Designing a minibinder against a Cohaesibacter acetyltransferase

The target is a GNAT family acetyltransferase from Cohaesibacter, or possibly one domain of it.

Target sequence: MTLKLRSIDHDDIEAATQCGVAAWLNAMSFTIETLNTHDILRLEQAFRFSFLYHMSGEAACHECLVIADLGGRIVGHCECDCSKGALKNLWVAPNWQGQGIASALLSDARDRLRQAGHDHMRLTALEGNRRALAFYEKEGLVEEERIMQFDPFLQRDLATIILQVPLTAQDQTRHTANAVMAE

Starting binder: SSEVVEAIKELLRSFIDDFKNSDDDGSEDREELVEKLEKILELLEENPHSPEAWDMIEELLMQ

Structure prediction before any mutation:
Amino acid sequence: MTLKLRSIDHDDIEAATQCGVAAWLNAMSFTIETLNTHDILRLEQAFRFSFLYHMSGEAACHECLVIADLGGRIVGHCECDCSKGALKNLWVAPNWQGQGIASALLSDARDRLRQAGHDHMRLTALEGNRRALAFYEKEGLVEEERIMQFDPFLQRDLATIILQVPLTAQDQTRHTANAVMAE
Amino acid sequence: SSEVVEAIKELLRSFIDDFKNSDDDGSEDREELVEKLEKILELLEENPHSPEAWDMIEELLMQ
């Protein structure tokens, strides 16, 4: 199967929503045991709303949303803000983690932010999300700051780490790796 | 694009209904959120390209 990074379209919305919900629940498992049915619906609607915003033609031109399509299956998605040099969201379905999908999405975001003229990419990760922190450390991101950040869905402050990485010539290694994968 | 904007308006109506029909307390934060959602819907009904509506939507999504 070939991994394809592409724009979202209307037919992707439900699958992308379920991917995001599953990834979110997995990422929050250190602090949330479960959500009731109503809160699951609220989370689904939040993802749907965000996807519709990106499809509306009214999204700010600096906002980018990329989906990861593996053989017709939506296995991840990534959102970045090219004006601020920030990666806003990176979600990979739990059943598809460990297969290079997050790395491919991250490399694509780094390329977009470098092309927009940024010398660093910044993102946030929850302090308790050990899997995400290990992934980002492996990808060369380093801690810049620790903050308490309000989470509007959970209505509470969460311990959050601001991470950053320089955007360098190493980002071009991704293009070589993608060419090999395309073979 | 007009189909996408209509879907957004339907979602906004659904969010508003859900918050108003909840048996939860009327916390100030929830009332403020409902007011914001109602304002967005009003602006989009008047003008689906309303800069104010889309700025408010972006602000909600940046949280």
């Amino acid at each position: 199967m070939t991994l394809k990074l592409r724009s979202i379209d209307h037919d992707d919305i439900e699958a992308a929503t379920q991917c995001g919900v599953a990834a979110w629940l997995n990422a929050m498992s250190f602090t949330i045991e479960t959500l009731n049915t109503h809160d699951i619906l609220r989370l689904e609607q939040a993802f749907r709303f965000s996807f519709l915003y990106h499809m509306s033609g009214e999204a700010a031109c600096h906002e980018c949303l990329v989906i990861a399509d593996l053989g017709g299956r939506i296995v991840g998605h990534c959102e970045c803000d090219c004006s601020k040099g920030a990666l806003k969201n990176l979600w990979v379905a739990p059943n598809w983690q460990g297969q290079g999908i997050a790395s491919a999405l991250l490399s694509d975001a780094r390329d977009r932010l470098r092309q927009a003229g940024h010398d660093h990419m910044r993102l946030t990760a929850l302090e308790g999300n050990r899997r995400a922190l290990a992934f980002y450390e492996k990808e060369g991101l380093v801690e810049e700051e620790r903050i308490m950040q309000f989470d509007p869905f959970l209505q509470r402050d969460l311990a959050t780490i601001i991470l950053q990485v320089p955007l360098t010539a190493q980002d071009q290694t991704r293009h070589t790796a993608n060419a090999v994968m395309a073979e | 694009s007009s189909e996408v904007v209509e879907a957004i308006k339907e979602l906004l109506r659904s969010f508003i209904d859900d918050f108003k029909n909840s048996d939860d307390d009327g916390s100030e934060d929830r009332e403020e959120l409902v007011e914001k959602l109602e304002k967005i819907l009003e602006l989009l009904e008047e003008n689906p390209h309303s800069p104010e509506a889309w700025d408010m939507i972006e602000e909600l999504l940046m949280q």

All structures and outcomes here come from computed predictions, not measurements.

The first variant changed the binder's aspartate 18 to leucine and leucine 61 to aspartate. Predicted affinity stayed about level. Position 18, in the first helix, traded a hydrogen bond to target His38 for packing on Leu41 and Arg42. Position 61, in the third helix, left target Phe49, Ser50 and Tyr53 for Pro152, while binder Leu60 reached Phe49. Gains and losses may have cancelled, and the starting sequence remained the working design.

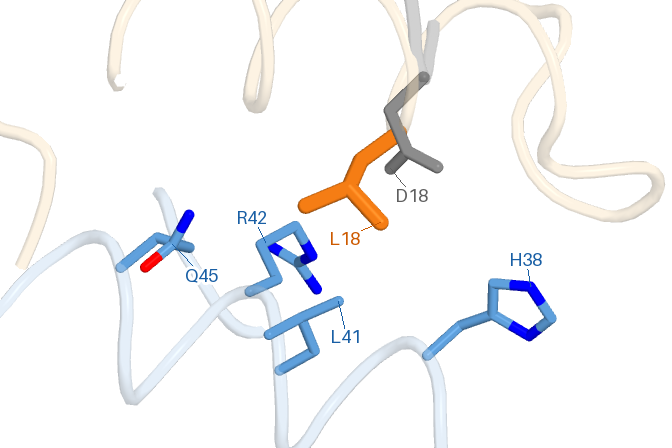
Aspartate 18 to leucine beside target His38, Leu41, Arg42 and Gln45, with the old side chain gray, the new one orange and the target blue. In every panel, a dashed line is a polar contact in that particular model; the text goes by what most predictions agree on, which may be fewer bonds.

For phenylalanine 15 to methionine with tryptophan 54 to phenylalanine, the predicted verdict on binding was unfavorable. Met15, in the first helix, kept target Phe49 but lost Gln45, and binder Leu11 lost target Leu52. Phe54, in the third helix, still touched target Tyr53, Ser56 and Glu58, though with a smaller ring. Either substitution could have been responsible, and neither was kept.

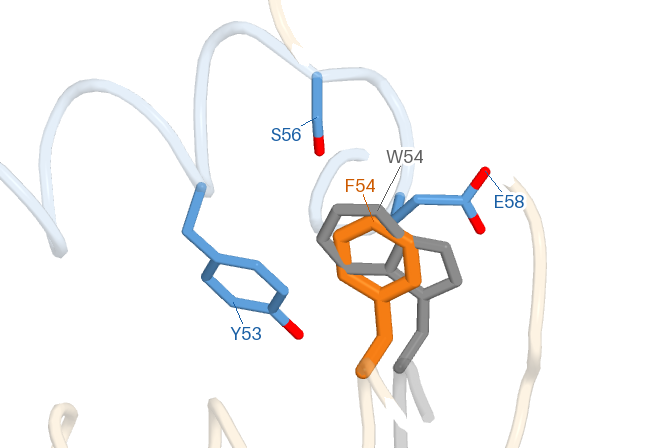
Tryptophan 54 to phenylalanine with target Tyr53, Ser56 and Glu58.

The sequence containing serine 14 to threonine and tryptophan 54 to asparagine was predicted to bind far more loosely. It could not be placed reliably on the target. Ser14 had only grazed target Gln45, so losing the broad tryptophan ring against target Tyr53 seemed the likelier cause, although it was not tested alone.

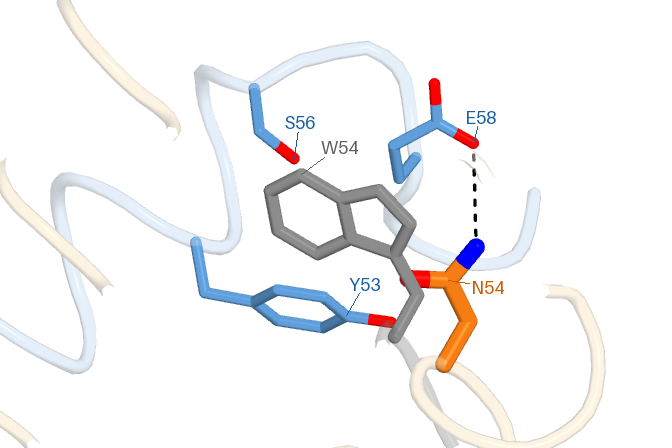
Tryptophan 54 to asparagine with target Tyr53, Ser56 and Glu58.

Leucine 12 to histidine with phenylalanine 15 to tyrosine gave a much worse predicted binder, again with an uncertain position on the target. Both original side chains had packed on target Phe49. Each replacement added polar atoms, which are costly to bury against a nonpolar ring without a hydrogen-bond partner.

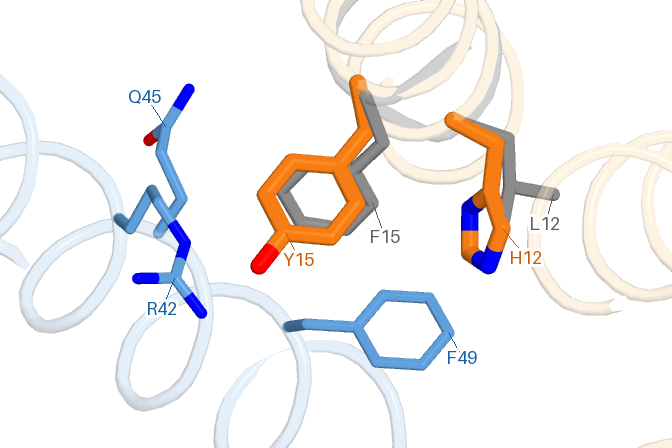
Phenylalanine 15 to tyrosine and leucine 12 to histidine, laid onto the earlier design's pose, with target Arg42, Gln45 and Phe49.

With isoleucine 8 to histidine and leucine 11 to tyrosine, predicted affinity fell sharply, and no dependable binding arrangement emerged. Ile8 had rested on target Phe49 and Leu52, and Leu11 on those two plus Gln45 and Arg48. Rigid, partly polar rings probably fitted this helical surface poorly.

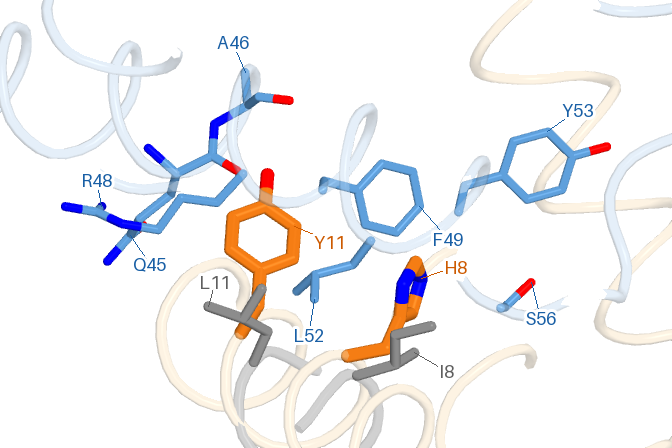
Leucine 11 to tyrosine and isoleucine 8 to histidine with target Gln45, Arg48, Phe49, Leu52 and nearby residues.

For isoleucine 8 to phenylalanine with proline 48 to lysine, the computed verdict was strongly unfavorable, and the binding geometry was unresolved. Phenylalanine is nonpolar, so any trouble at position 8 may have been one of shape. However, replacing Pro48, which had only brushed target Glu58, could also have loosened a binder loop.

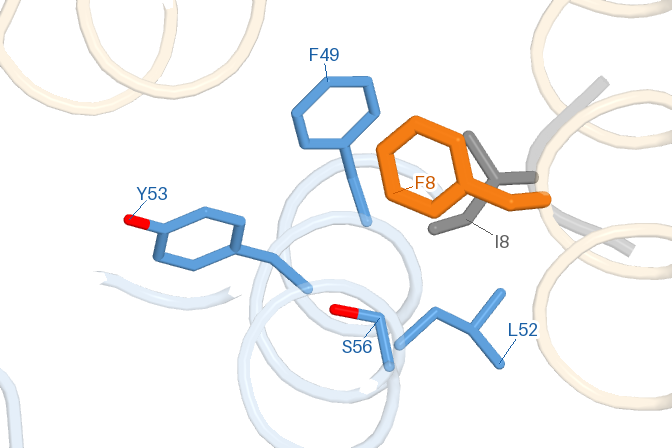
Isoleucine 8 to phenylalanine with target Phe49, Leu52, Tyr53 and Ser56.

The variant carrying glutamate 58 to lysine and methionine 62 to aspartate was predicted to bind more tightly. Both positions lay in the third helix. Binder Glu58 had sat near target Glu63, a like charge, and lysine turned that repulsion into a salt bridge. Met62 had made little contact, whereas Asp62 paired with target Lys88, despite lying near the acidic Glu63 and Asp81. Better charge matching probably explained the gain, and this became the working design.

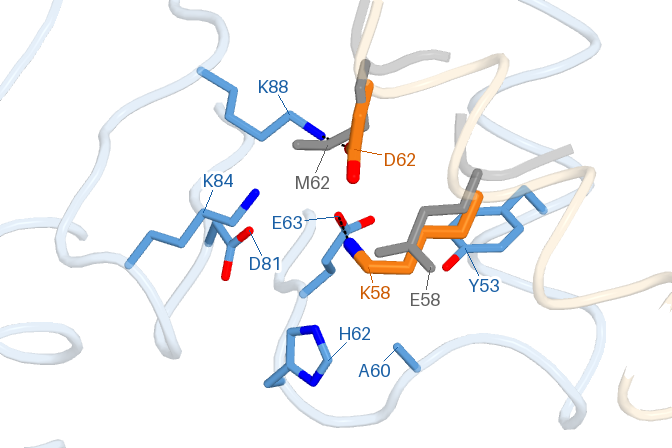
Glutamate 58 to lysine and methionine 62 to aspartate with target Glu63, Asp81, Lys88 and nearby residues.

Alanine 7 to phenylalanine with leucine 11 to asparagine made a far worse predicted binder. Ala7 had packed on target Leu52, but Phe7 lay against His10 instead. Asn11 hydrogen-bonded to target Gln45 and touched Leu52, yet lost Arg48 and Phe49. The new contacts apparently could not replace the nonpolar packing.

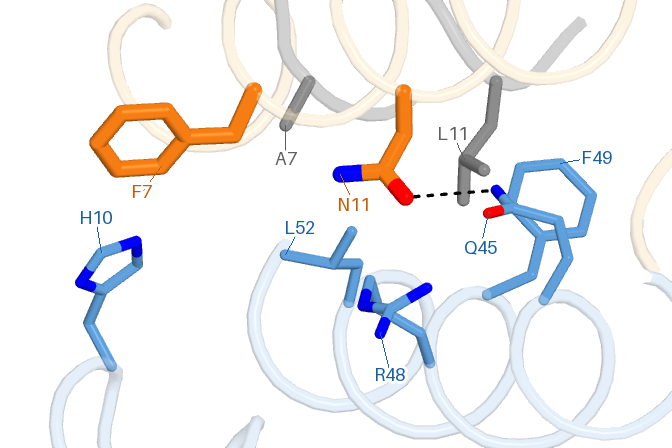
Leucine 11 to asparagine and alanine 7 to phenylalanine with target His10, Gln45, Arg48, Phe49 and Leu52.

After lysine 58 to glutamate and aspartate 62 to glutamine, predicted affinity went down. Both salt bridges disappeared. Binder Glu58 found a hydrogen bond to target His62 but again faced Glu63, and Gln62 scarcely reached target Lys84 and Lys88. This supported the value of the charged pair without separating its members.

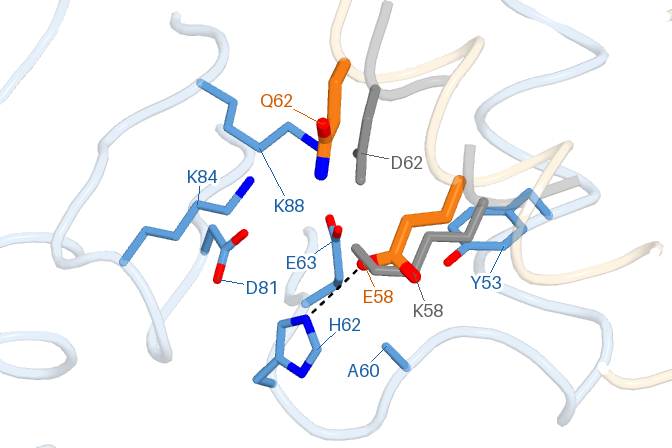
Lysine 58 to glutamate and aspartate 62 to glutamine with target His62, Glu63, Lys84, Lys88 and nearby residues.

For serine 14 to proline alone, the predicted verdict was very unfavorable. Serine's light touch on target Gln45 vanished, and binder Phe15 lost target Phe49, although Ile8 gained contact with it. Proline cannot donate a backbone hydrogen bond, so it probably distorted the first helix. Even a residue with little contact can matter by holding its neighbors in place.

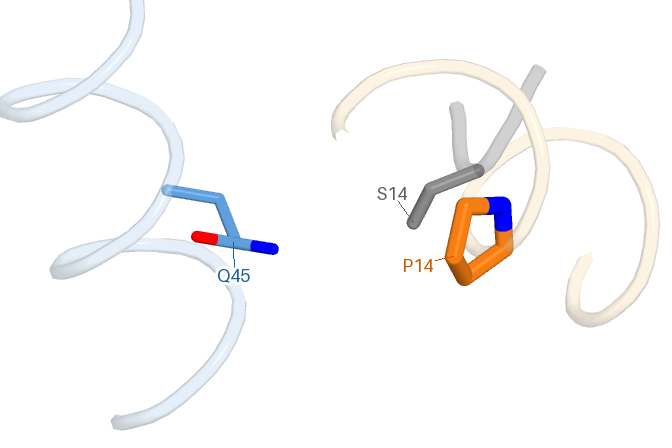
Serine 14 to proline with target Gln45.

The sequence containing only phenylalanine 15 to methionine was predicted to bind more tightly and became the working design. Met15 packed on target Gln45 and Phe49 just as Phe15 had, so the contacts did not explain the gain, though a flexible chain may have fitted more easily. The result also cast suspicion on Phe54 in the second variant, with the caveat that positions 58 and 62 had since changed.

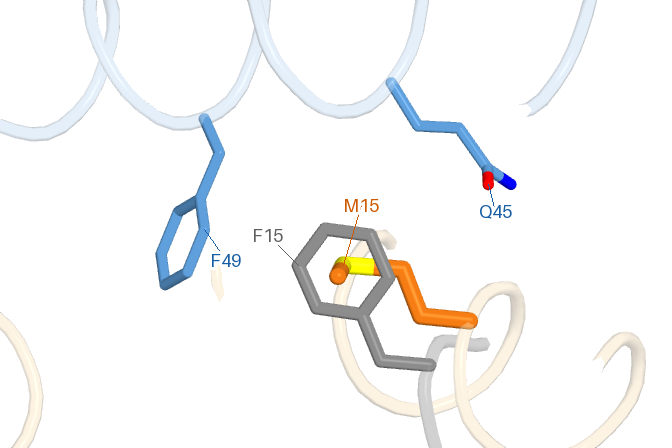
Phenylalanine 15 to methionine with target Gln45 and Phe49.

Valine 4 to isoleucine with phenylalanine 19 to tyrosine gave a better predicted binder. Near the start of the first helix, Ile4 kept valine's contacts with target Leu52, Met55 and Ser56 while adding a carbon. Farther along, Tyr19 packed on target Arg42, which Phe19 had only skimmed. That arginine also gained salt bridges from binder Asp18 and Asp24 and a hydrogen bond from Ser22. This network plausibly helped, though neither substitution was isolated, and both entered the working design.

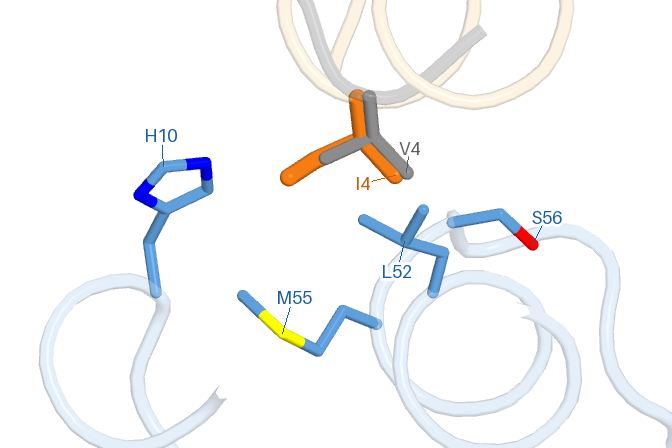
Valine 4 to isoleucine with target His10, Leu52, Met55 and Ser56.

With aspartate 29 to serine and leucine 60 to valine, predicted affinity was essentially flat. Position 29, in the second helix, remained marginal to target Gln155, and Val60 kept leucine's contact with target Phe49. Binder Ser1 lost a hydrogen bond to the backbone of target Ser56, at little apparent cost. The working design stood.

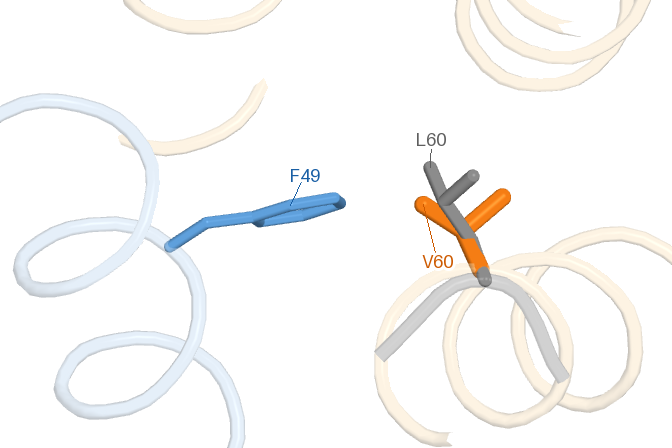
Leucine 60 to valine with target Phe49.

For tyrosine 19 to threonine with lysine 58 to phenylalanine, the computed verdict was unfavorable. Thr19 made no lasting contact, binder Asp18 and Ser22 lost their bonds to target Arg42, and Asp18 also released His38. Phe58 packed on target Tyr53 and Glu63 but could not form a salt bridge. A new bridge from binder Asp62 to target Lys84 evidently did not compensate.

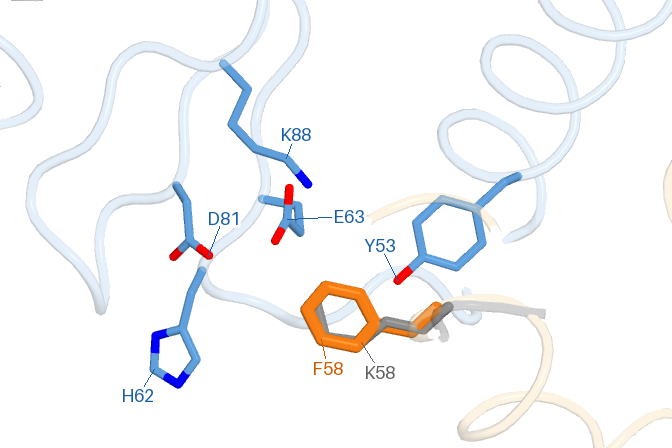
Lysine 58 to phenylalanine with target Tyr53, His62, Glu63, Asp81 and Lys88.

The variant with methionine 15 to phenylalanine and lysine 58 to glutamate was predicted to bind more loosely. Phe15 kept the same partners, while binder Glu58 again bonded to target His62 and faced the like charge of Glu63. Binder Leu11 regained target Leu52, but bonds to target Gln45, Arg42 and Ser56 were lost. Since the reversal at position 15 undid an earlier gain, the charge could not take all the blame.

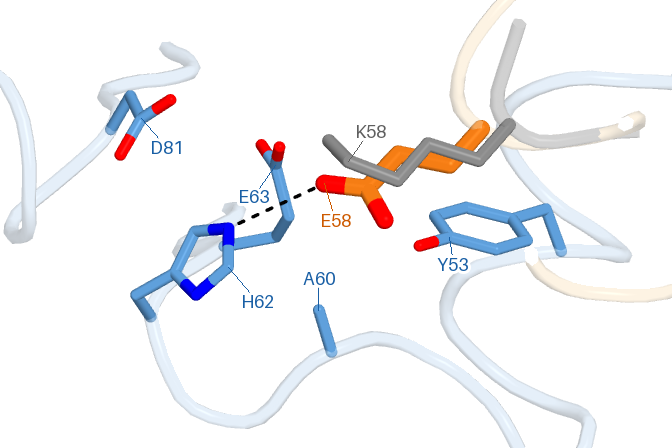
Lysine 58 to glutamate with target Tyr53, Ala60, His62, Glu63 and Asp81.

Alanine 7 to glutamate brought no clear change in predicted binding. Glu7 kept target Leu52 and added packing and a hydrogen bond with His10, while binder Leu60 lost target Phe49. Position 7 seemed to have room for a longer polar side chain, but the substitution was not carried forward.

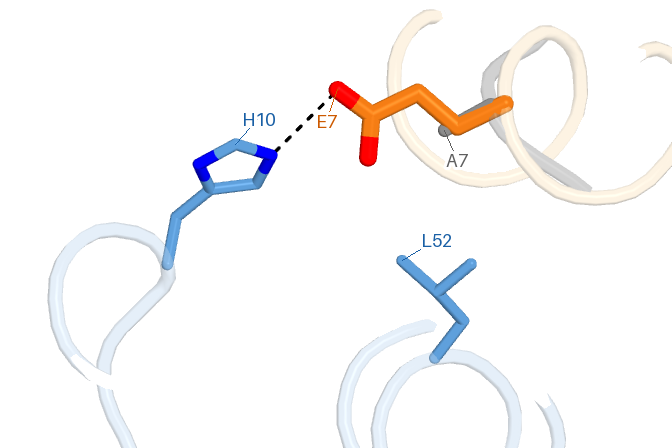
Alanine 7 to glutamate with target His10 and Leu52.

The best design overall came from the twelfth variant and carried valine 4 to isoleucine, phenylalanine 15 to methionine, phenylalanine 19 to tyrosine, glutamate 58 to lysine and methionine 62 to aspartate. It was predicted to bind far better than the starting sequence, with a confidently modelled interface.

Final binder: SSEIVEAIKELLRSMIDDYKNSDDDGSEDREELVEKLEKILELLEENPHSPEAWDMIKELLDQ

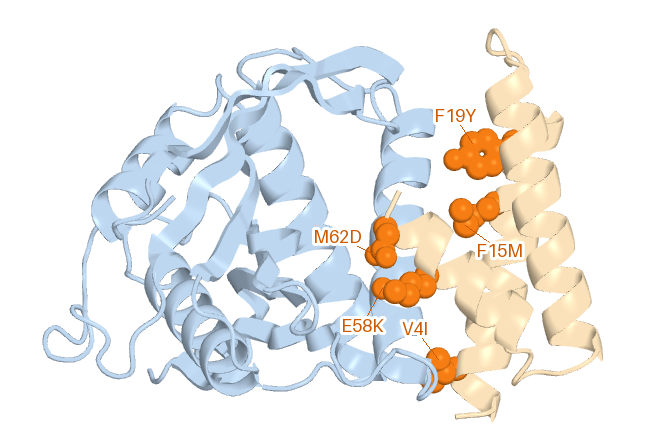
The final complex, with the target pale blue, the binder pale orange and the side chains that differ from the start as orange spheres.

The predictions favored a nonpolar core over the target's Phe49, Leu52 and Tyr53. The binder's first helix supplied aliphatic side chains at positions 4, 8, 11 and 12 and methionine at 15, while its third supplied Trp54, Ile57, Leu60 and Leu61. Around that core, they favored complementary charges: Lys58 for target Glu63, Asp62 for target Lys88, and Asp18 and Asp24 for target Arg42, supported by Tyr19 and Ser22. Binder positions 7, 29 and 60 tolerated some change.

The clearest thing to avoid was proline at position 14, within the first helix. Rings or polar groups at 8, 11 and 12, smaller side chains at 54 and an acid at 58 also went with weaker predicted binding, though each was introduced only alongside another substitution.